The target is V-type ATP synthase subunit F from an unclassified member of the Spirochaetota.

Target sequence: MPDSHKIAVIGTTDTIMPFRAIGAQGYEASDAKTAESILDDLLQGQFGIIYIEEAFANEFSDRIMRLNNTHRNVSITSVPGSKGGTGVSMAKIRTLVKRAIGIDIFGEKEKAK

Starting antibody Fv, numbered sequentially along each chain: VH: QVQLVQSGAEVKKPGSSVKVSCKASGGTSNSPRISWVRQAPGQGLEWMGWINLTGGTTNYAQKFQGRVIITADESSNTAYMELNSLKSEDTAVYYCAKGAEESISPNTYRLSLYFDIWGQGTMVTVSS VL: DIVLTQTPLSLPVSLGDQASISCRSSQSLVLSDDYTALHWYLQKPGQSPKLLIYKASDRASGVPDRFSGSGSGTDFTLKISRVEAEDLGVYFCSQSLQSYTVTFGAGTKLELK

Nothing here was measured: all structures and outcomes are computed predictions.

## Mutant 1: heavy-chain 108 and 109

Q: What happens with glutamine in place of Thr108 and phenylalanine in place of Tyr109, in heavy-chain CDR-H3?

A: A large predicted loss, so the start remains the working design. Thr108 rests against target Ile16 and Gly26. Tyr109 lies on target Tyr27 and pairs backbone to backbone with Gly26 and Glu28, along a strand. The mutant cannot be placed reliably, and neither swap can be blamed alone.

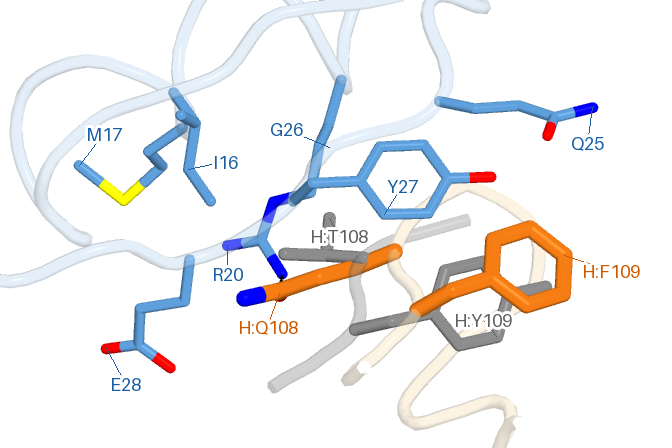
Heavy-chain Gln108 and Phe109 near target Ile16, Gly26 and Tyr27, with old side chains gray, new ones orange and target residues blue. Only one of the repeated predictions is pictured each time, with dashes for its possible hydrogen bonds; the text counts only contacts that most of the models share.

## Mutant 2: light-chain 99 and 100

Q: How about tyrosine in place of Ser99 and tryptophan in place of Tyr100, in light-chain CDR-L3?

A: Predicted binding is sharply reduced, and both are dropped. Ser99 hydrogen-bonds through its backbone to target Ser30, and Tyr100 leans on Thr34. With both enlarged, the model finds no convincing arrangement, perhaps for lack of room.

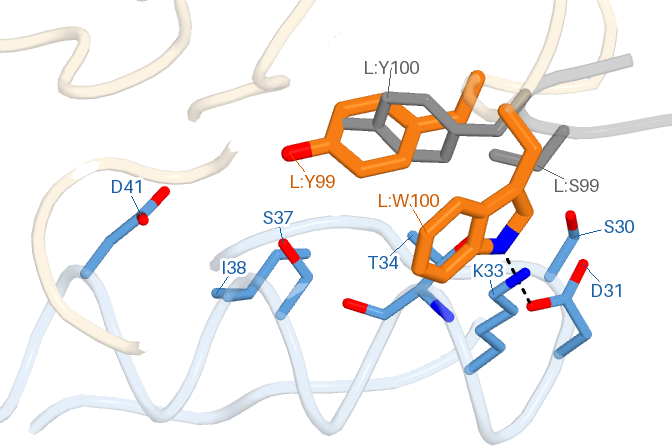
Light-chain Tyr99 and Trp100 near target Ser30, Asp31 and Thr34.

## Mutant 3: light-chain 100

Q: What does proline in place of light-chain Tyr100 do?

A: It is predicted to be beneficial, and this mutant becomes the working design. Pro100 sits against target Asp31, while Thr34, the tyrosine's former partner, now meets heavy-chain Trp50. A compact residue may let the target's helix settle against the heavy chain.

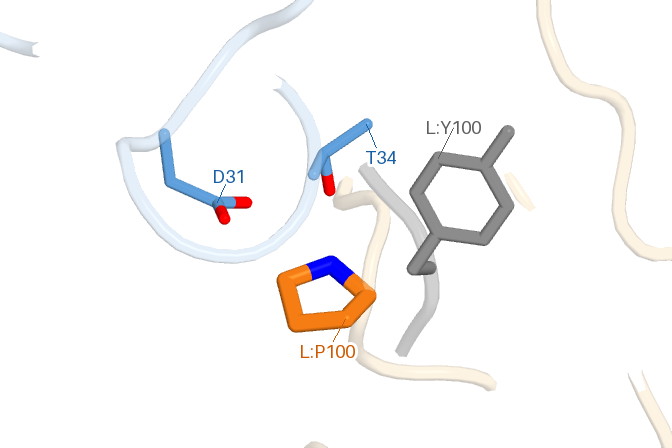
The swap to light-chain Pro100, with target Asp31 and Thr34.

## Mutant 4: heavy-chain 106

Q: And glutamate in place of heavy-chain Pro106, in CDR-H3?

A: Predicted binding is essentially unchanged, so proline stays. Pro106 only grazes target Arg20. Glu106 hydrogen-bonds to it, but through the backbone; the salt bridge its charge might suggest does not appear.

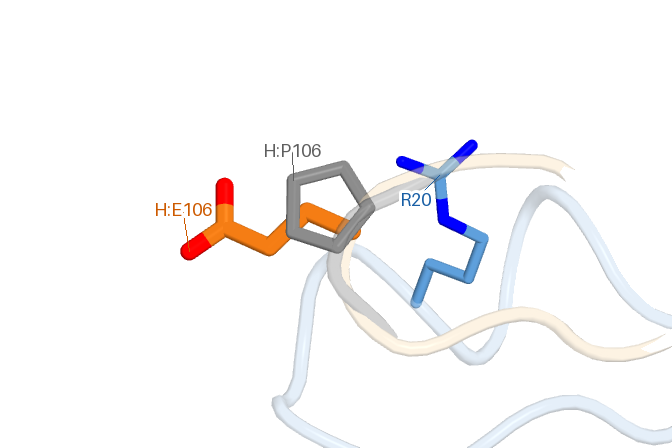
The swap to heavy-chain Glu106, with target Arg20.

## Mutant 5: heavy-chain 107

Q: What follows from valine in place of heavy-chain Asn107?

A: The mutant is far less likely to bind, by the model, and is set aside. Asn107 bonds backbone to backbone with target Gly26; with valine, no dependable complex emerges. Valine has the same backbone groups, so that contact alone is no explanation. The loop may need a conformation that a branched side chain resists.

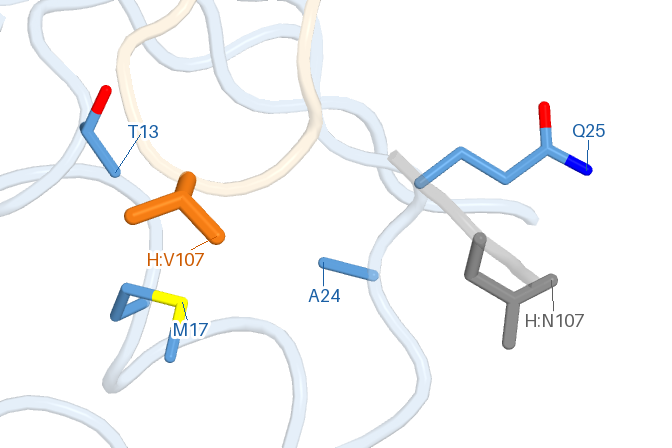
Heavy-chain Val107 laid onto the earlier pose, near target Met17, Ala24 and Gln25.

## Mutant 6: light-chain 99

Q: How does arginine in place of light-chain Ser99 fare?

A: It is predicted to be strongly deleterious, and serine is kept. Serine's backbone bond to target Ser30 gives way to an uncertain placement of the whole antibody. Target Glu28 offers an opposite charge nearby, but arginine is probably too bulky, as tyrosine may have been in mutant 2.

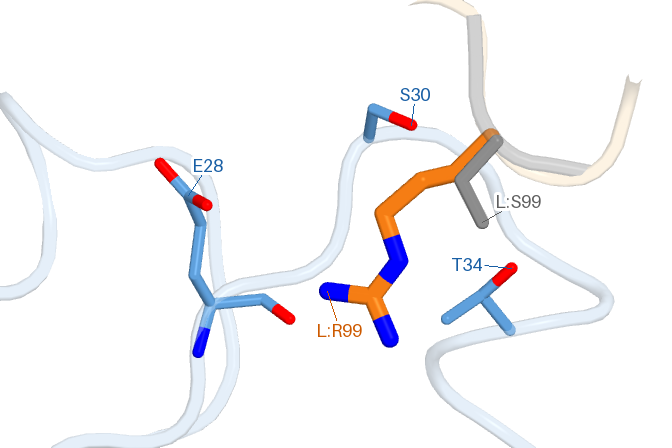
Light-chain Arg99 laid onto the earlier pose, near target Glu28, Ser30 and Thr34.

## Mutant 7: heavy-chain 111

Q: What about asparagine in place of heavy-chain Leu111, in CDR-H3?

A: The swap is predicted to be neutral and is not adopted. Leucine only brushes target Thr34, and asparagine only brushes Ile38. Heavy-chain Pro32 gains contact with target Asp41, while hydrogen bonds from heavy-chain Arg33 and light-chain Ser99 lapse. Position 111 seems too lightly engaged for its polarity to matter much.

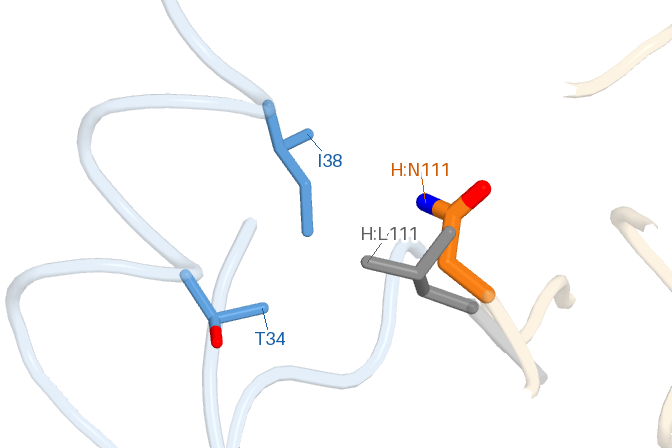
The swap to heavy-chain Asn111, with target Thr34 and Ile38.

## Mutant 8: heavy-chain 32 and 108

Q: What comes of arginine in place of heavy-chain Pro32, in CDR-H1, with leucine in place of heavy-chain Thr108?

A: A predicted gain, and both enter the working design. Neither residue at 32 touches the target consistently. Thr108 by now meets only target Gly26, whereas leucine spreads across Ile16, Arg20, Gly26 and Glu28. Heavy-chain Asn107 adds a backbone bond to target Arg20, and heavy-chain Ile104 leaves Glu28. Broader nonpolar packing is a plausible cause, but the credit belongs to the pair.

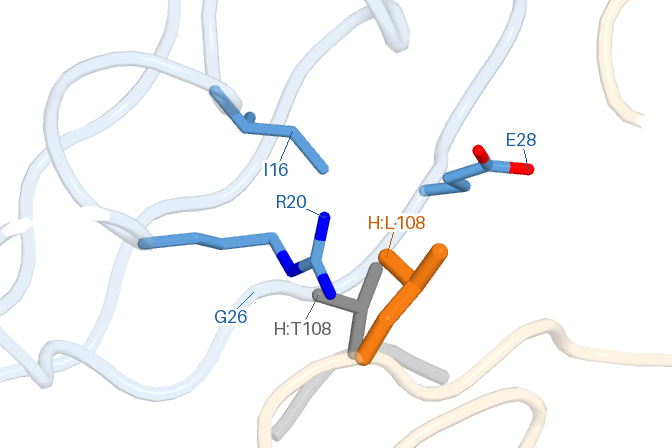
The swap to heavy-chain Leu108, with target Ile16, Arg20, Gly26 and Glu28.

## Mutant 9: heavy-chain 33 and 57

Q: Suppose the heavy chain takes valine in place of both Arg33, in CDR-H1, and Thr57, in CDR-H2?

A: This is expected to reduce affinity greatly, so neither is kept. On the target's helix, Arg33 hydrogen-bonds to Ser37 and forms a salt bridge with Asp41, while Thr57 lies against Glu36 and Ser37. The mutant has no trustworthy pose. Valine offers this polar surface neither charge nor side-chain hydrogen bonds, which may be why.

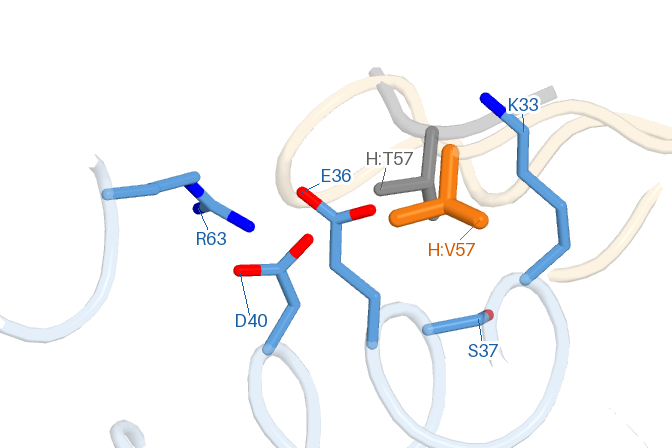
Heavy-chain Val57 laid onto the earlier pose, near target Glu36, Ser37 and Asp40.

## Mutant 10: heavy-chain 106

Q: With Arg32 and Leu108 now in the heavy chain, what does glutamate in place of its Pro106 do?

A: Again it is predicted to be neutral, and proline remains. Proline has no lasting contact here, and glutamate just skims target Gln25. Heavy-chain Asn107 picks up hydrogen bonds to target Arg20 and Ala24, a reminder that extra bonds need not improve a prediction.

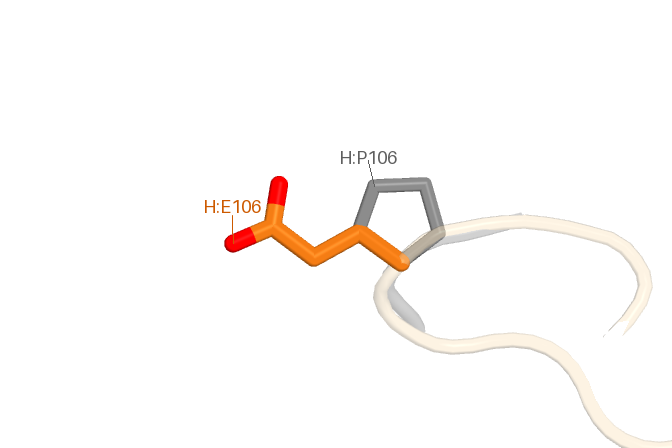
The swap to heavy-chain Glu106, with no target residue close enough to be drawn.

## Mutant 11: heavy-chain 101

Q: What is the effect of tyrosine in place of heavy-chain Glu101, in CDR-H3?

A: It is expected to enhance affinity and joins the working design. Glutamate has no stable partner. Tyrosine packs against target Tyr27, Ile38 and Asp41 and hydrogen-bonds to Asp41. Its ring probably suits the nonpolar patch between strand and helix, and the swap removes a negative charge near an acidic surface.

Target Asp41 also gains bonds from heavy-chain Ser31 and the backbone of Arg32, while losing its salt bridge to Arg33.

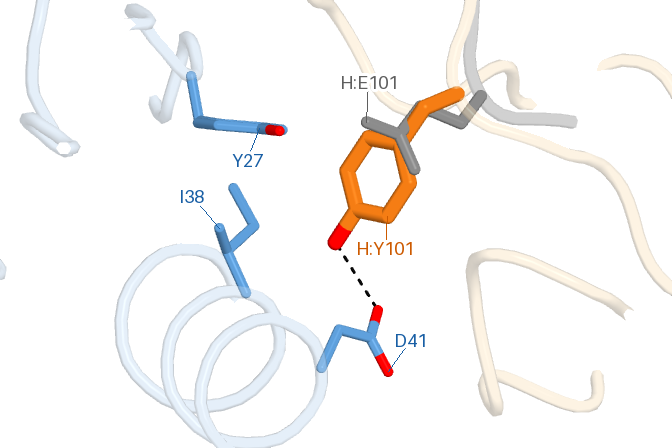
The swap to heavy-chain Tyr101, with target Tyr27, Ile38 and Asp41.

## Mutant 12: heavy-chain 33

Q: What if the heavy chain carries phenylalanine in place of Arg33?

A: Predicted binding is heavily reduced, and arginine stays. Arg33 still hydrogen-bonds to target Ser37, whereas phenylalanine holds no contact. The antibody shifts, and the heavy chain loses bonds from Ser31 and Arg32 to target Asp41 and from Asn52 to Ser37. Even without its salt bridge, arginine seems to position its neighbors.

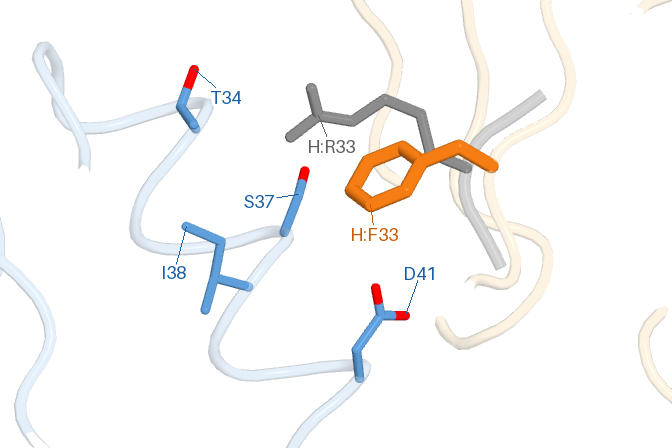
The swap to heavy-chain Phe33, with target Thr34, Ser37, Ile38 and Asp41.

## Mutant 13: heavy-chain 53 and 108

Q: How does the heavy chain fare with lysine in place of Leu53, in CDR-H2, and glycine in place of Leu108?

A: The pair is predicted to be highly deleterious and is discarded. Neither residue at 53 engages the target. Leu108 covers target Ile16, Arg20 and Gly26, while glycine hardly reaches the last two. Heavy-chain Arg33 regains its salt bridge, but Ser31 and Arg32 release target Asp41. Glycine may loosen the loop, though lysine could also be responsible.

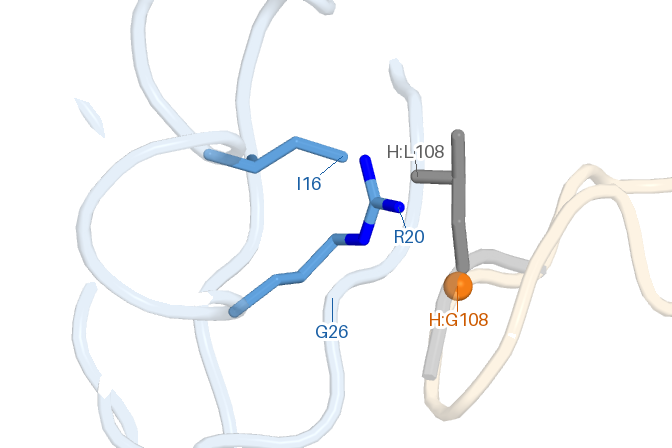
The swap to heavy-chain Gly108, with target Ile16, Arg20 and Gly26.

## Mutant 14: heavy-chain 109

Q: And glycine in place of heavy-chain Tyr109?

A: The result is a large predicted loss, so tyrosine is retained. The backbone bonds to target Gly26 and Glu28 survive, but the ring's packing against Gln25 and Tyr27 is gone, as are the CDR-H1 bonds to Asp41. Backbone pairing apparently needs the side chain's support.

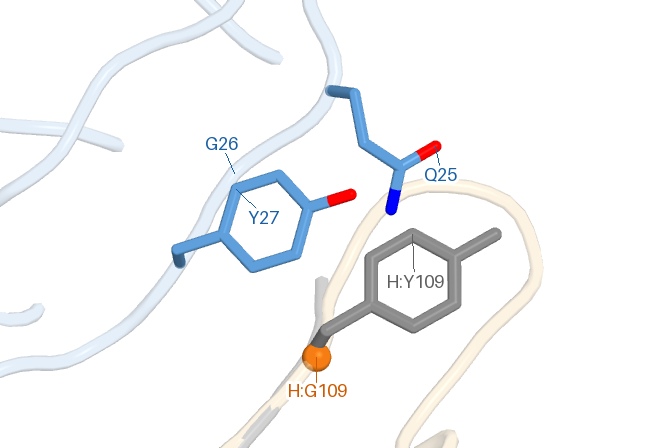
The swap to heavy-chain Gly109, with target Gln25, Gly26 and Tyr27.

## Mutant 15: heavy-chain 110

Q: What does tyrosine in place of heavy-chain Arg110 bring?

A: The mutant is less likely to bind, by the model, and is not carried forward. Arginine forms a salt bridge with target Glu28, which tyrosine scarcely contacts. Light-chain Asp33 no longer sits near the like charge of Glu28, but that relief seems not to repay the lost bridge.

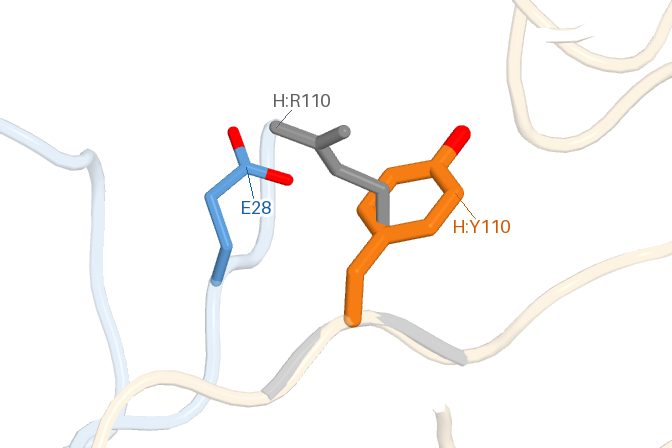
The swap to heavy-chain Tyr110, with target Glu28.

## Mutant 16: heavy-chain 58 and light-chain 99

Q: What about proline in place of heavy-chain Thr58, with threonine in place of light-chain Ser99?

A: Predicted binding is about unchanged, and the working design stands. Thr58, in CDR-H2, has a backbone bond to target Lys33 that fades to a slight touch with proline. Ser99 now only grazes target Asp31, while threonine hydrogen-bonds to Ser30. The effects may cancel, or both may be small.

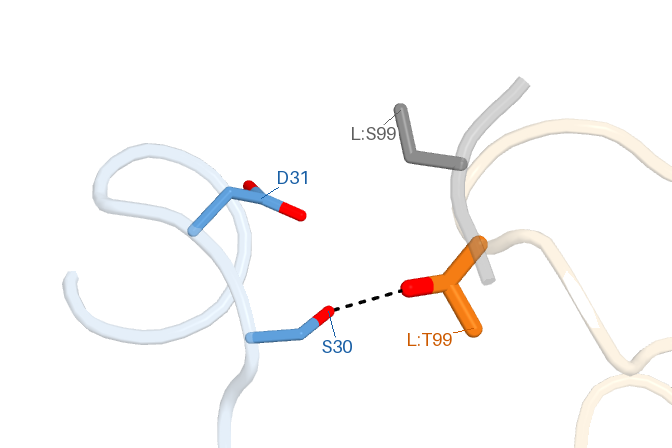
The swap to light-chain Thr99, with target Ser30 and Asp31.

## Mutant 17: heavy-chain 53 and 108

Q: What happens with proline in place of Leu53 and serine in place of Leu108 in the heavy chain?

A: The pair is predicted to be neutral and is left out. Position 53 still makes no steady contact. Serine keeps target Gly26 but gives up Ile16 and Arg20. Elsewhere, heavy-chain Thr54, Asn59 and Ile104 reach target Gln44, Asp31 and Glu28 respectively, perhaps compensating. Leucine's broad packing thus appears dispensable, at least alongside Pro53.

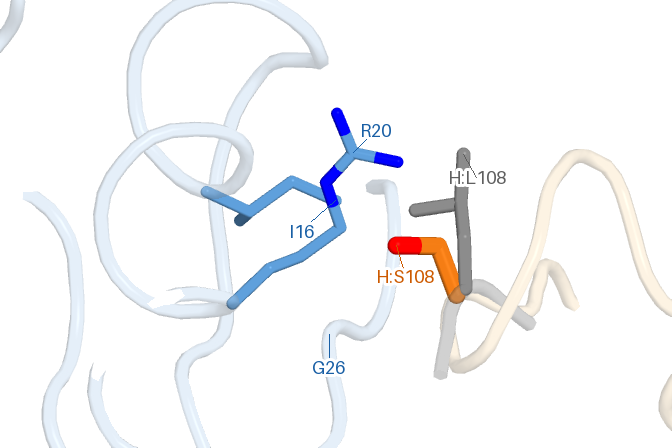
The swap to heavy-chain Ser108, with target Ile16, Arg20 and Gly26.

## What the predictions favor

The best design is mutant 11, carrying light-chain Pro100 and heavy-chain Arg32, Tyr101 and Leu108. It shows a large predicted gain over the start, with moderate confidence in the modelled interface.

Final sequence: VH: QVQLVQSGAEVKKPGSSVKVSCKASGGTSNSRRISWVRQAPGQGLEWMGWINLTGGTTNYAQKFQGRVIITADESSNTAYMELNSLKSEDTAVYYCAKGAYESISPNLYRLSLYFDIWGQGTMVTVSS VL: DIVLTQTPLSLPVSLGDQASISCRSSQSLVLSDDYTALHWYLQKPGQSPKLLIYKASDRASGVPDRFSGSGSGTDFTLKISRVEAEDLGVYFCSQSLQSPTVTFGAGTKLELK

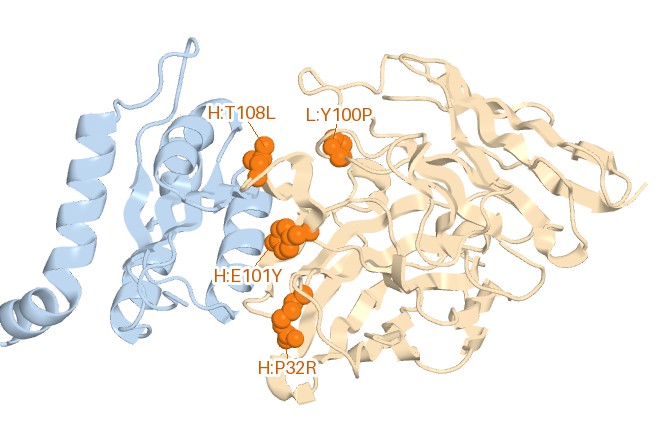
The final complex, with the target pale blue, the binder pale orange and side chains that differ from the start as orange spheres.

Along the target's strand from Gln25 to Glu28, the predictions favor backbone pairing by heavy-chain Asn107 and Tyr109, with the tyrosine ring on target Tyr27 and heavy-chain Arg110 countering Glu28. Leucine fits heavy-chain 108, although serine is tolerated alongside Pro53.

On the helix, target Ser37 and Asp41 call for hydrogen-bonding partners, supplied by heavy-chain Ser31, Arg33, Asn52 and the backbone of Arg32. Heavy-chain Tyr101 links helix and strand with a ring and a hydroxyl. Light-chain 99 and 100 do best kept compact, while heavy-chain 106 and 111 accept the polar swaps tried.

The predictions argue against bulk at light-chain 99 and, in the heavy chain, against nonpolar residues at 33, valine at 107, glycine at 109 and giving up the positive charge at 110.